# Editing a nanobody against a YCII-related domain-containing protein

The target is a YCII-related domain-containing protein from unclassified Elusimicrobiota.

Target sequence: MVYVITMKMKEGKTFEPGVIQRHVEHLRSLDDNGRLVVCGPFKDGKGGMVVLRAQSQEEAEGMAKQDPFVAEGFEDYEVRELVAANRNNNYLLDSKQA

Starting nanobody, numbered sequentially along the chain: QVQLVESGGGLVQAGGSLRLSCAASGYTSNIVWMGWFRQAPGKEREGVAAMFLIVDRPLYADSVKGRFTISRDKGKNTVYLQMDSLKPEDTATYYCAAERLTTDSGKAVHWGQGTQVTVSS

Folding the sequences together gives this model.
Amino acid sequence: MVYVITMKMKEGKTFEPGVIQRHVEHLRSLDDNGRLVVCGPFKDGKGGMVVLRAQSQEEAEGMAKQDPFVAEGFEDYEVRELVAANRNNNYLLDSKQA
Amino acid sequence: QVQLVESGGGLVQAGGSLRLSCAASGYTSNIVWMGWFRQAPGKEREGVAAMFLIVDRPLYADSVKGRFTISRDKGKNTVYLQMDSLKPEDTATYYCAAERLTTDSGKAVHWGQGTQVTVSS
């Protein structure tokens, strides 16, 4: 299943030097384990997104909590399951309930 | 290697202004932010302001919001800190810092030597 994690800097926080490097190392580990779909900062500067493959909401929330941005107290996060729509399922038109 | 060169510190009366600059040179690809930290005697080093370069987003500590402005020169790896309405509490050594992402065990965070800002009452 696919989960969208959005992250936003907590009000009044600056960041710890080196936390972005630790975040990138975390992302590489997720990618090496086949969990990372896509990630990056939003161009408007208002947070960022990490899209993951996980077995449950609980697993995805655990993965979000392990992100250095979250674990070190710099960002708030939200985790939402995404029902994937793509060429493989004809953008959900192959659903029996469509 | 990344080298950071600061300038612009000095002595100013309360209510006055100073402008700090910091230029990065050397291997400057993959710098993701540049900014300033400060340290007063007997206190921990604290973040003041930073510029996320990819998205051009400034961040400020609450204590300086509305008084300090970080900006950058897009043609150069140079950031500026305009410090207005200075208070004696702003007295500190100001350090430029930058984080450059690396794929090896090299140092990611680089620091300047610091410049003194002294605000007299």
């Amino acid at each position: 299943m696919v989960y969208v994690i959005t992250m936003k800097m907590k009000e009044g926080k600056t960041f710890e030097p080196g936390v972005i490097q630790r975040h990138v190392e975390h992302l590489r580990s997720l990618d090496d384990n086949g969990r990372l779909v896509v990630c990056g900062p939003f161009k408007d500067g208002k947070g960022g997104m990490v899209v993951l493959r996980a077995q449950s909401q609980e697993e995805a929330e655990g993965m979000a909590k392990q992100d250095p941005f979250v674990a070190e107290g710099f960002e708030d996060y939200e985790v939402r399951e995404l029902v994937a729509a793509n060429r493989n399922n004809n953008y959900l038109l192959d659903s029996k309930q469509a | 290697q990344v080298q950071l060169v600061e300038s612009g510190g000095g002595l100013v009366q309360a209510g006055g202004s100073l402008r700090l600059s910091c230029a990065a040179s050397g291997y400057t690809s993959n710098i993701v932010w540049m900014g300033w930290f400060r340290q007063a005697p007997g206190k921990e080093r604290e973040g003041v302001a930073a510029m996320f370069l990819i998205v051009d987003r400034p961040l400020y500590a609450d204590s300086v919001k509305g008084r300090f402005t970080i900006s950058r020169d897009k043609g150069k790896n140079t950031v500026y800190l305009q410090m207005d309405s200075l208070k004696p509490e702003d007295t500190a050594t100001y350090y430029c810092a930058a984080e450059r992402l690396t794929t090896d065990s090299g140092k990611a965070v680089h620091w300047g030597q610091g410049t003194q800002v002294t605000v007299s009452s």

Every structure and outcome here comes from computation, and none from measurement.

## The binder's CDR2 and its partners

Round 1. How do F52Y and V55I in CDR2, with V109I in CDR3, alter the way the binder recognises the target?

Result: Predicted recognition worsens greatly. In the starting design, the binder's Phe52 rests against the target's Phe15 and Ile20, its Val55 against Pro41, Lys43 and Gly45, and its Val109 against Pro17. The variant has no reliable pose. Each edit adds bulk, so crowding is plausible, but none can be singled out.

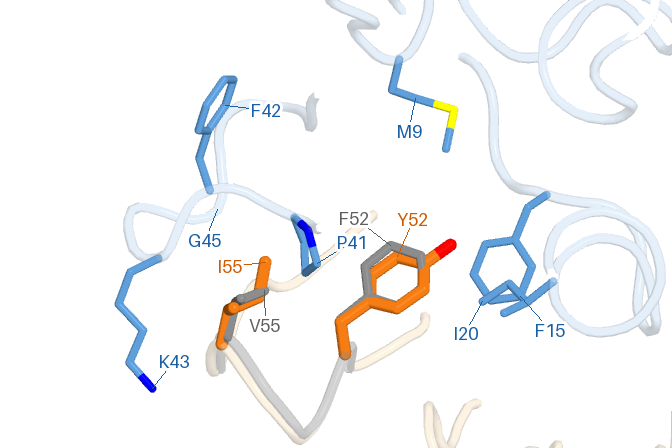
V55I and F52Y overlaid on the earlier pose near the target's Phe15, Ile20 and Pro41, with old side chains gray, new ones orange and target residues blue. Only one of the repeated predictions is pictured each time, with dashes for its possible hydrogen bonds; some don't hold up in repeat predictions, and the text doesn't count them.

Round 2. Do F52R, L59V and L101H make this a weaker binder?

Result: Yes, far weaker by prediction, with no dependable placement. The binder's Phe52 and Leu59 both meet the target's Phe15, while its Leu101 lies on a helix at Ile20, Gln21 and Val24. Adding charge and polarity while shortening a leucine may spoil these largely nonpolar contacts.

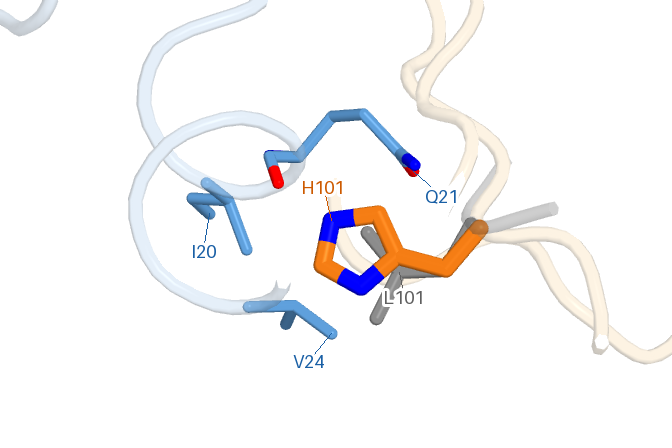
L101H overlaid on the earlier pose beside the target's Ile20, Gln21 and Val24.

Round 3. Are F52Y, V55A and A108R a help, a hindrance or neither?

Result: A large predicted hindrance, leaving the pose uncertain. Alanine offers less surface to the target's Pro41 and Lys43, and a long, charged arginine replaces the methyl group touching its Gln21. Either could matter, as could Tyr52.

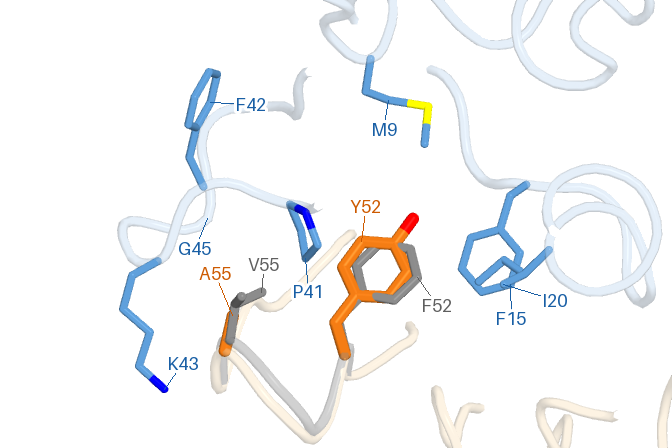
V55A and F52Y overlaid on the earlier pose near the target's Phe15, Ile20, Pro41 and Lys43.

Round 4. We need a binder at least as good as the running best. Does F52M clear that bar?

Result: It roughly matches it in the prediction, and the starting design stays. The binder's Met52 keeps contact with the target's Phe15 but gives up Ile20. An aromatic ring therefore seems dispensable here.

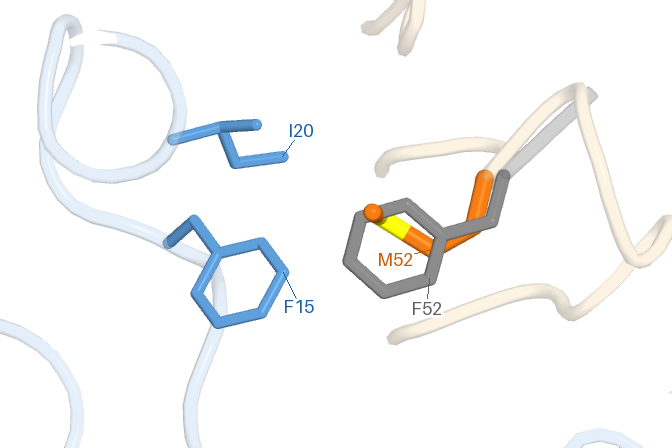
F52M beside the target's Phe15 and Ile20.

Round 5. Weaker or stronger: the binder with A50P, F52Y and L101S?

Result: Predicted to be much weaker, without a convincing pose. Proline constrains the binder's backbone where Ala50 touches the target's Phe15, and serine removes most of Leu101's surface against the helix. F52Y has now appeared in three poor variants, but never alone, so its share is unknown.

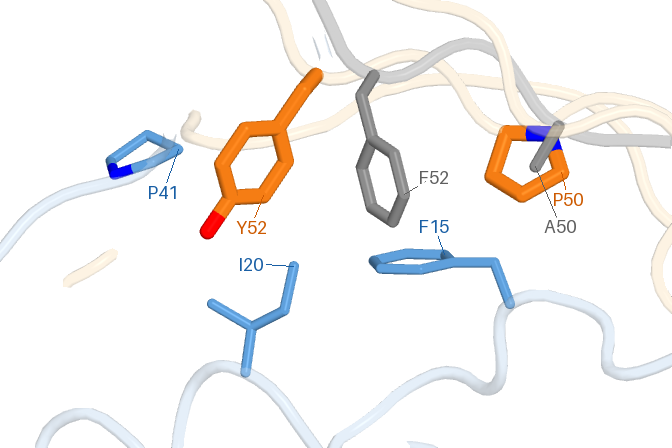
F52Y and A50P near the target's Phe15, Ile20 and Pro41.

## Around the target's Phe15 and Pro17

Round 6. How does V109Y, in CDR3, alter recognition?

Result: Modelled recognition worsens sharply. The binder's compact Val109 sits against the target's Pro17, whereas tyrosine yields no trustworthy complex. The larger ring probably lacks room.

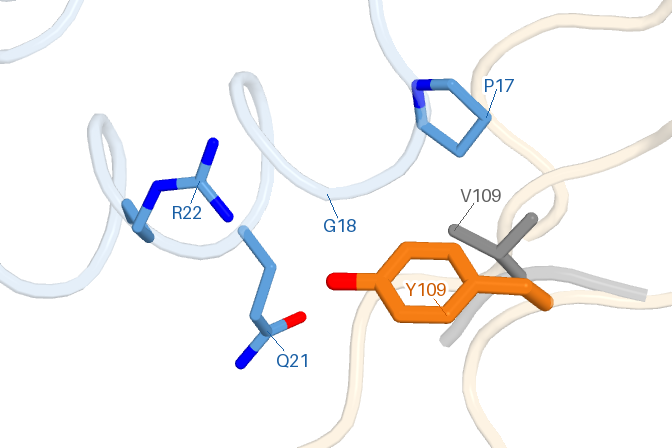
V109Y near the target's Pro17, Gly18, Gln21 and Arg22.

Round 7. Does F52N weaken the binder?

Result: No, it is predicted to be stronger, and becomes the running best. Asn52 still touches the target's Phe15, though not Ile20. The binder's Arg57 gains packing and a backbone hydrogen bond at the target's Asp44, and its Glu99 bonds to the backbone of Ile20. Meanwhile, Ala50 and Val55 lose the target's Phe15 and Gly45, respectively. The smaller side chain may let the binder settle into better hydrogen bonding.

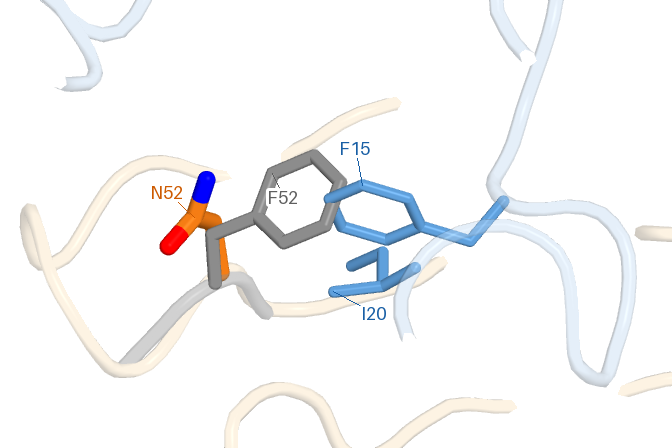
F52N beside the target's Phe15 and Ile20.

Round 8. What is the verdict on W33Y, in CDR1: help, hindrance or neither?

Result: A hindrance, by prediction. Like tryptophan, Tyr33 packs against the target's Phe15, and it adds a hydrogen bond to that residue's backbone and contact with Ile20. The binder's Val55 regains Gly45, but its Asn52 loses Phe15. That loss may count, though the contacts do not clearly explain the decline.

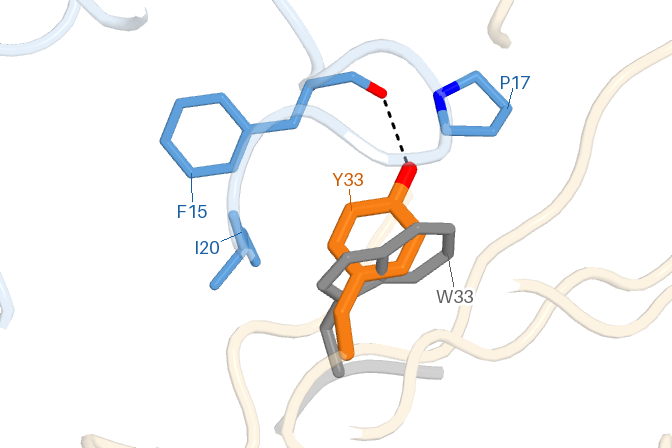
W33Y near the target's Phe15, Pro17 and Ile20.

Round 9. Does A97L, at the base of CDR3, at least equal the running best?

Result: No, it is computed to fall far short. Leucine reaches the target's Pro17, which alanine does not steadily touch, but the binder's Arg57 loses its packing and hydrogen bond at Asp44. A gain on one side may shift the binder at the other's expense.

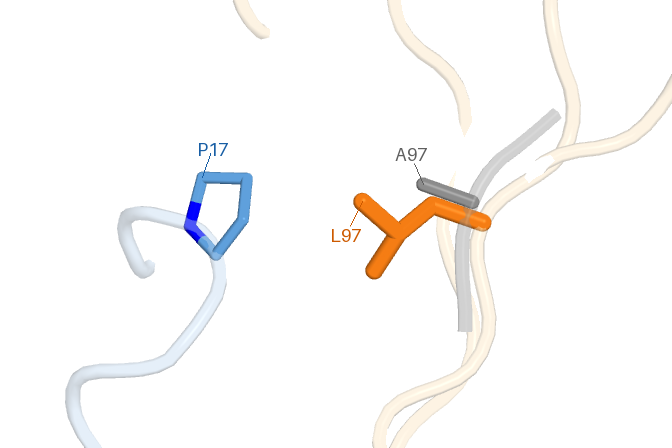
A97L beside the target's Pro17.

Round 10. Weaker or stronger: V109Y, now alongside Asn52?

Result: Much weaker in the model. Replacing the valine that meets the target's Pro17 again leaves no credible pose. The same outcome in two backgrounds supports the inference that space here is tight.

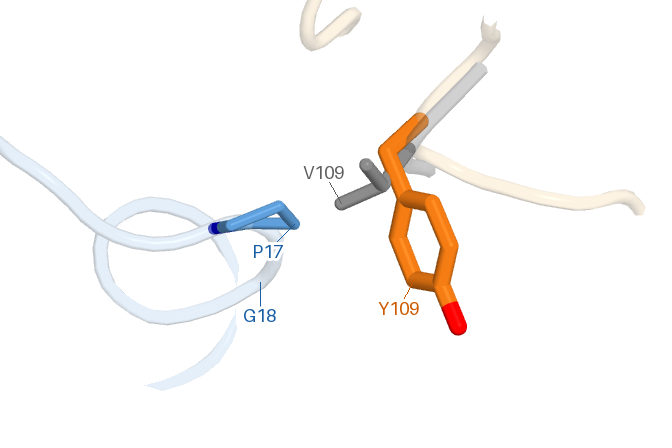
V109Y near the target's Pro17 and Gly18.

Round 11. How does N52D change recognition of the target?

Result: Predicted recognition deteriorates severely, and the pose becomes unreliable. Aspartate is nearly the same shape as asparagine, but puts a negative charge against the target's Phe15. Since phenylalanine, methionine and asparagine are all tolerated, the cost of burying that charge is a likely explanation.

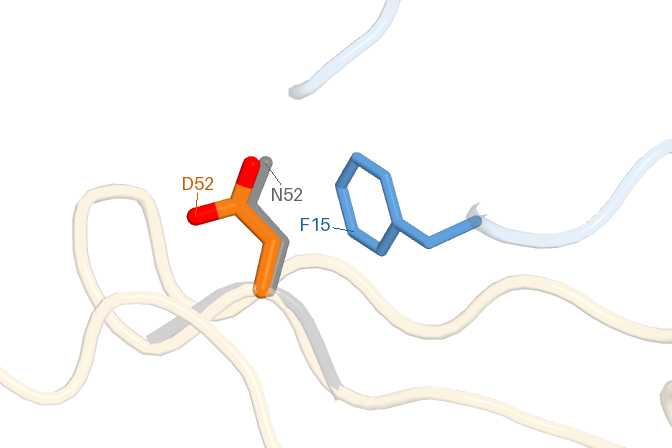
N52D overlaid on the earlier pose beside the target's Phe15.

Round 12. Do W33Y, P58K and T102V give a weaker binder?

Result: Yes, weaker as modelled. Tyr33 again bonds to the backbone of the target's Phe15, while Asn52 loses that residue. Binder position 58 has no steady contact before or after, and Val102 keeps the hydrogen bond to the target's Gln21, which uses the binder's backbone. The binder's Arg57 trades Asp44 for a bond to Gly45's backbone, and Phe37 and Val55 pick up the target's Glu16 and Gly45. The decline resembles that with W33Y alone.

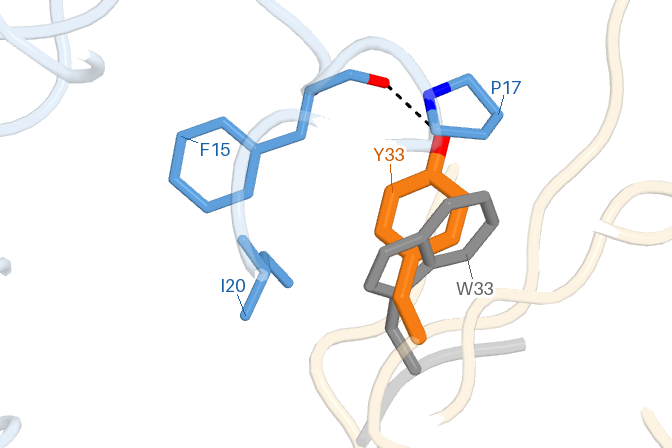
W33Y among the target's Phe15, Pro17 and Ile20.

Round 13. Taken together, do W33Y, N52M and R57K help or hinder?

Result: They are predicted to help, and all three enter the running best. Tyr33 bonds to the backbone of the target's Thr14, and both Tyr33 and Met52 pack against its Phe15 and Ile20. Lys57 keeps Gly45, which Val55 also regains, but drops arginine's contacts with Asp44. A flexible methionine may complement tyrosine better than the short asparagine does, although no edit's contribution is isolated.

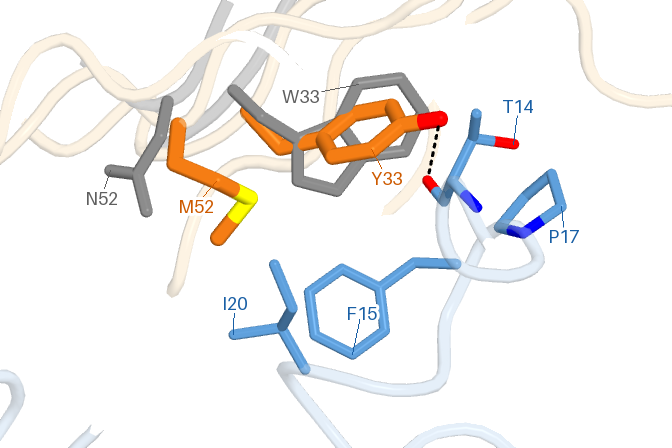
W33Y and N52M near the target's Thr14, Phe15, Pro17 and Ile20.

## The binder's CDR3

Round 14. Does A108Q meet the standard of the running best?

Result: It is predicted to be about equal, and is not carried forward. Glutamine loses alanine's steady contact with the target's Gln21, while the binder's Leu101 picks that residue up. The contact from position 108 appears expendable.

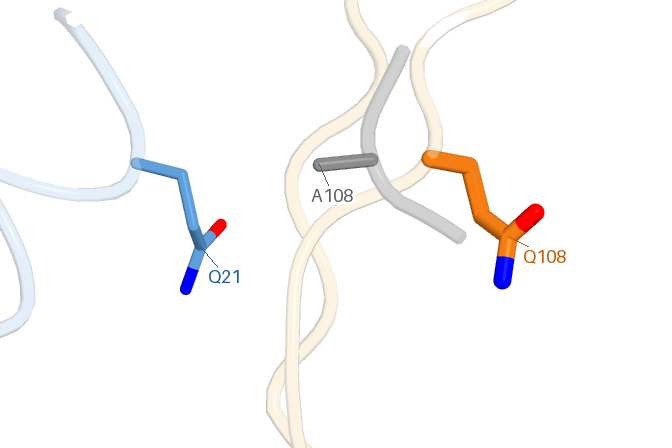
A108Q beside the target's Gln21.

Round 15. Weaker or stronger: the binder with L59G, E99Y and T103S?

Result: Far weaker by prediction, with no well-defined pose. The binder's Glu99 hydrogen bonds to the backbone of the target's Gly18, Ile20 and Gln21, at the start of a helix, where exposed amide groups suit a carboxylate. Tyrosine cannot reproduce that arrangement. Glycine also removes Leu59's packing against the target's Met9, Thr14 and Phe15, whereas Thr103 only grazes its Arg28. The first two edits are the likelier causes, but neither is tested alone.

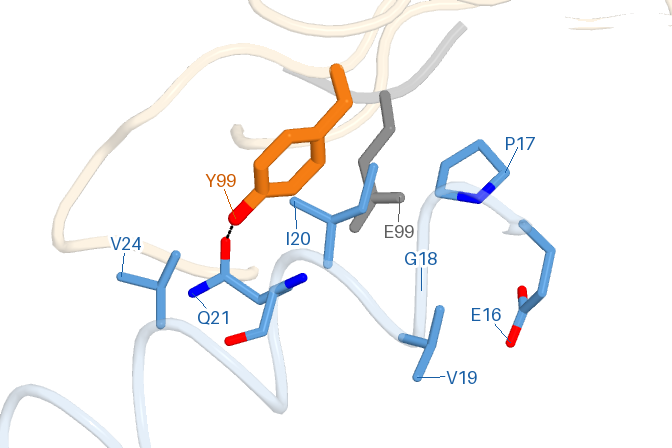
E99Y near the target's Gly18, Ile20 and Gln21.

Round 16. How does A97L alter recognition now, alongside Tyr33, Met52 and Lys57?

Result: Predicted recognition improves, and the running best takes on Leu97. It again adds nonpolar contact with the target's Pro17. The binder's Tyr33 moves its hydrogen bond from the backbone of Thr14 to that of Phe15, and Met52 releases Ile20. Why the reversal from round 9? Perhaps because this background has no Arg57 contacts with the target's Asp44 to lose.

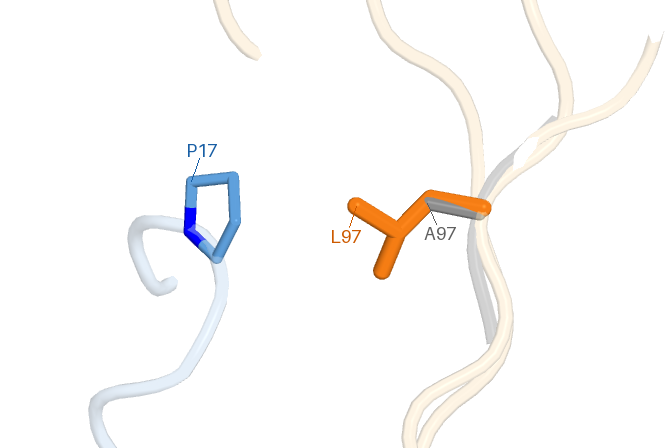
A97L next to the target's Pro17.

## The binder's CDR2, at positions 50 and 57

Round 17. Does A50L make the binder weaker?

Result: Yes, much weaker in the prediction, with no secure placement. The binder's Ala50 only brushes the target's Thr14, but light contact need not mean spare room. Leucine may crowd the target or neighbouring binder side chains.

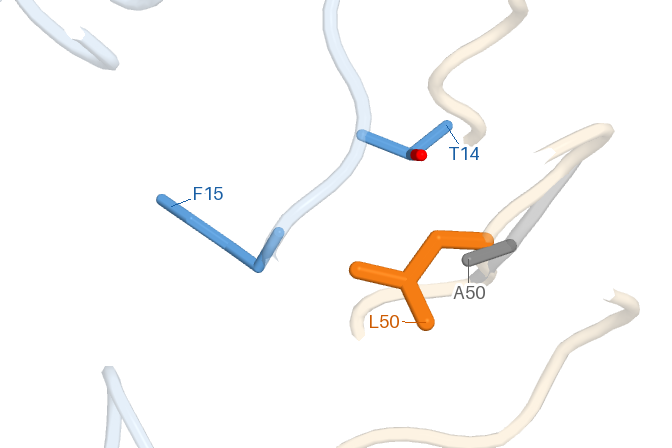
A50L overlaid on the earlier pose near the target's Thr14 and Phe15.

Round 18. Is K57S a help, a hindrance or neither?

Result: A major predicted hindrance, and the complex is no longer reliably modelled. The binder's Lys57, like arginine before it, lies against the target's Gly45. Serine lacks both their reach and their positive charge, and either could matter.

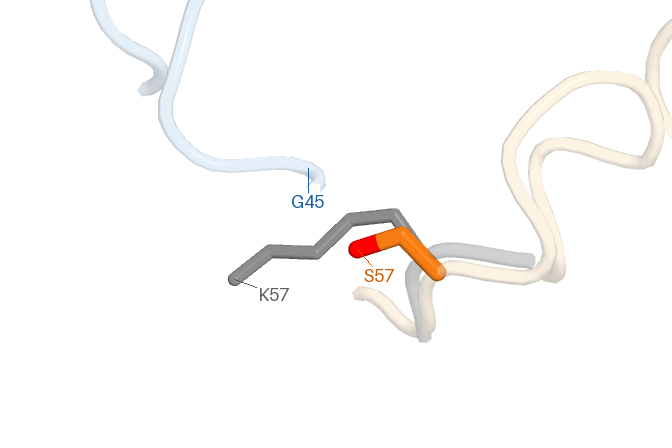
K57S overlaid on the earlier pose beside the target's Gly45.

## What the predictions favor

The best design is the one from round 16, carrying W33Y, F52M, R57K and A97L. It is predicted to bind far better than the start, with a confidently modelled interface.

Final sequence: QVQLVESGGGLVQAGGSLRLSCAASGYTSNIVYMGWFRQAPGKEREGVAAMMLIVDKPLYADSVKGRFTISRDKGKNTVYLQMDSLKPEDTATYYCLAERLTTDSGKAVHWGQGTQVTVSS

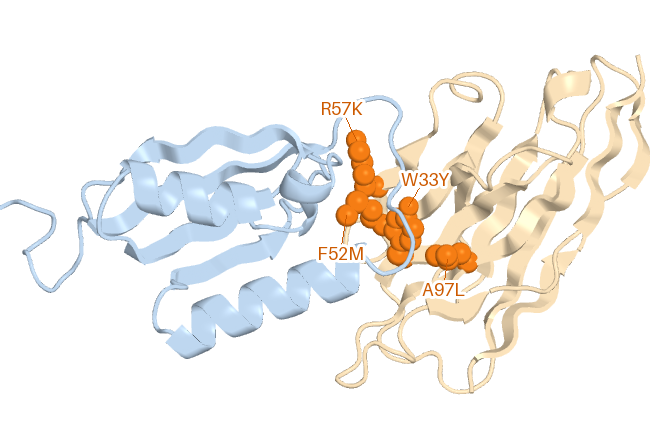
The final complex, with the target pale blue, the binder pale orange and side chains that differ from the start as orange spheres.

The predictions favor close, uncharged packing around the target's Phe15, supplied by the binder's Tyr33, Met52 and Leu59, with Tyr33 also bonding to the backbone. The target's Pro17 takes nonpolar side chains, from the binder's Phe37, Leu97, Val109 and Trp111. Tyr33 and Leu97 depend on context, since each lowers predicted binding when added alone to the Asn52 design.

At the target's helix, the favored design keeps Glu99's carboxylate on the backbone of Gly18 and Gln21, Leu101 against Ile20 and Val24, and Thr102's backbone bond to Gln21, though these positions are only edited in combinations. At the target's loop around Lys43 and Gly45, it keeps Ile54's backbone bond, Val55's packing and a long, basic side chain at binder position 57.

In the binder, the predictions argue against aspartate at 52, added bulk such as leucine at 50 or tyrosine at 109, and a short serine at 57.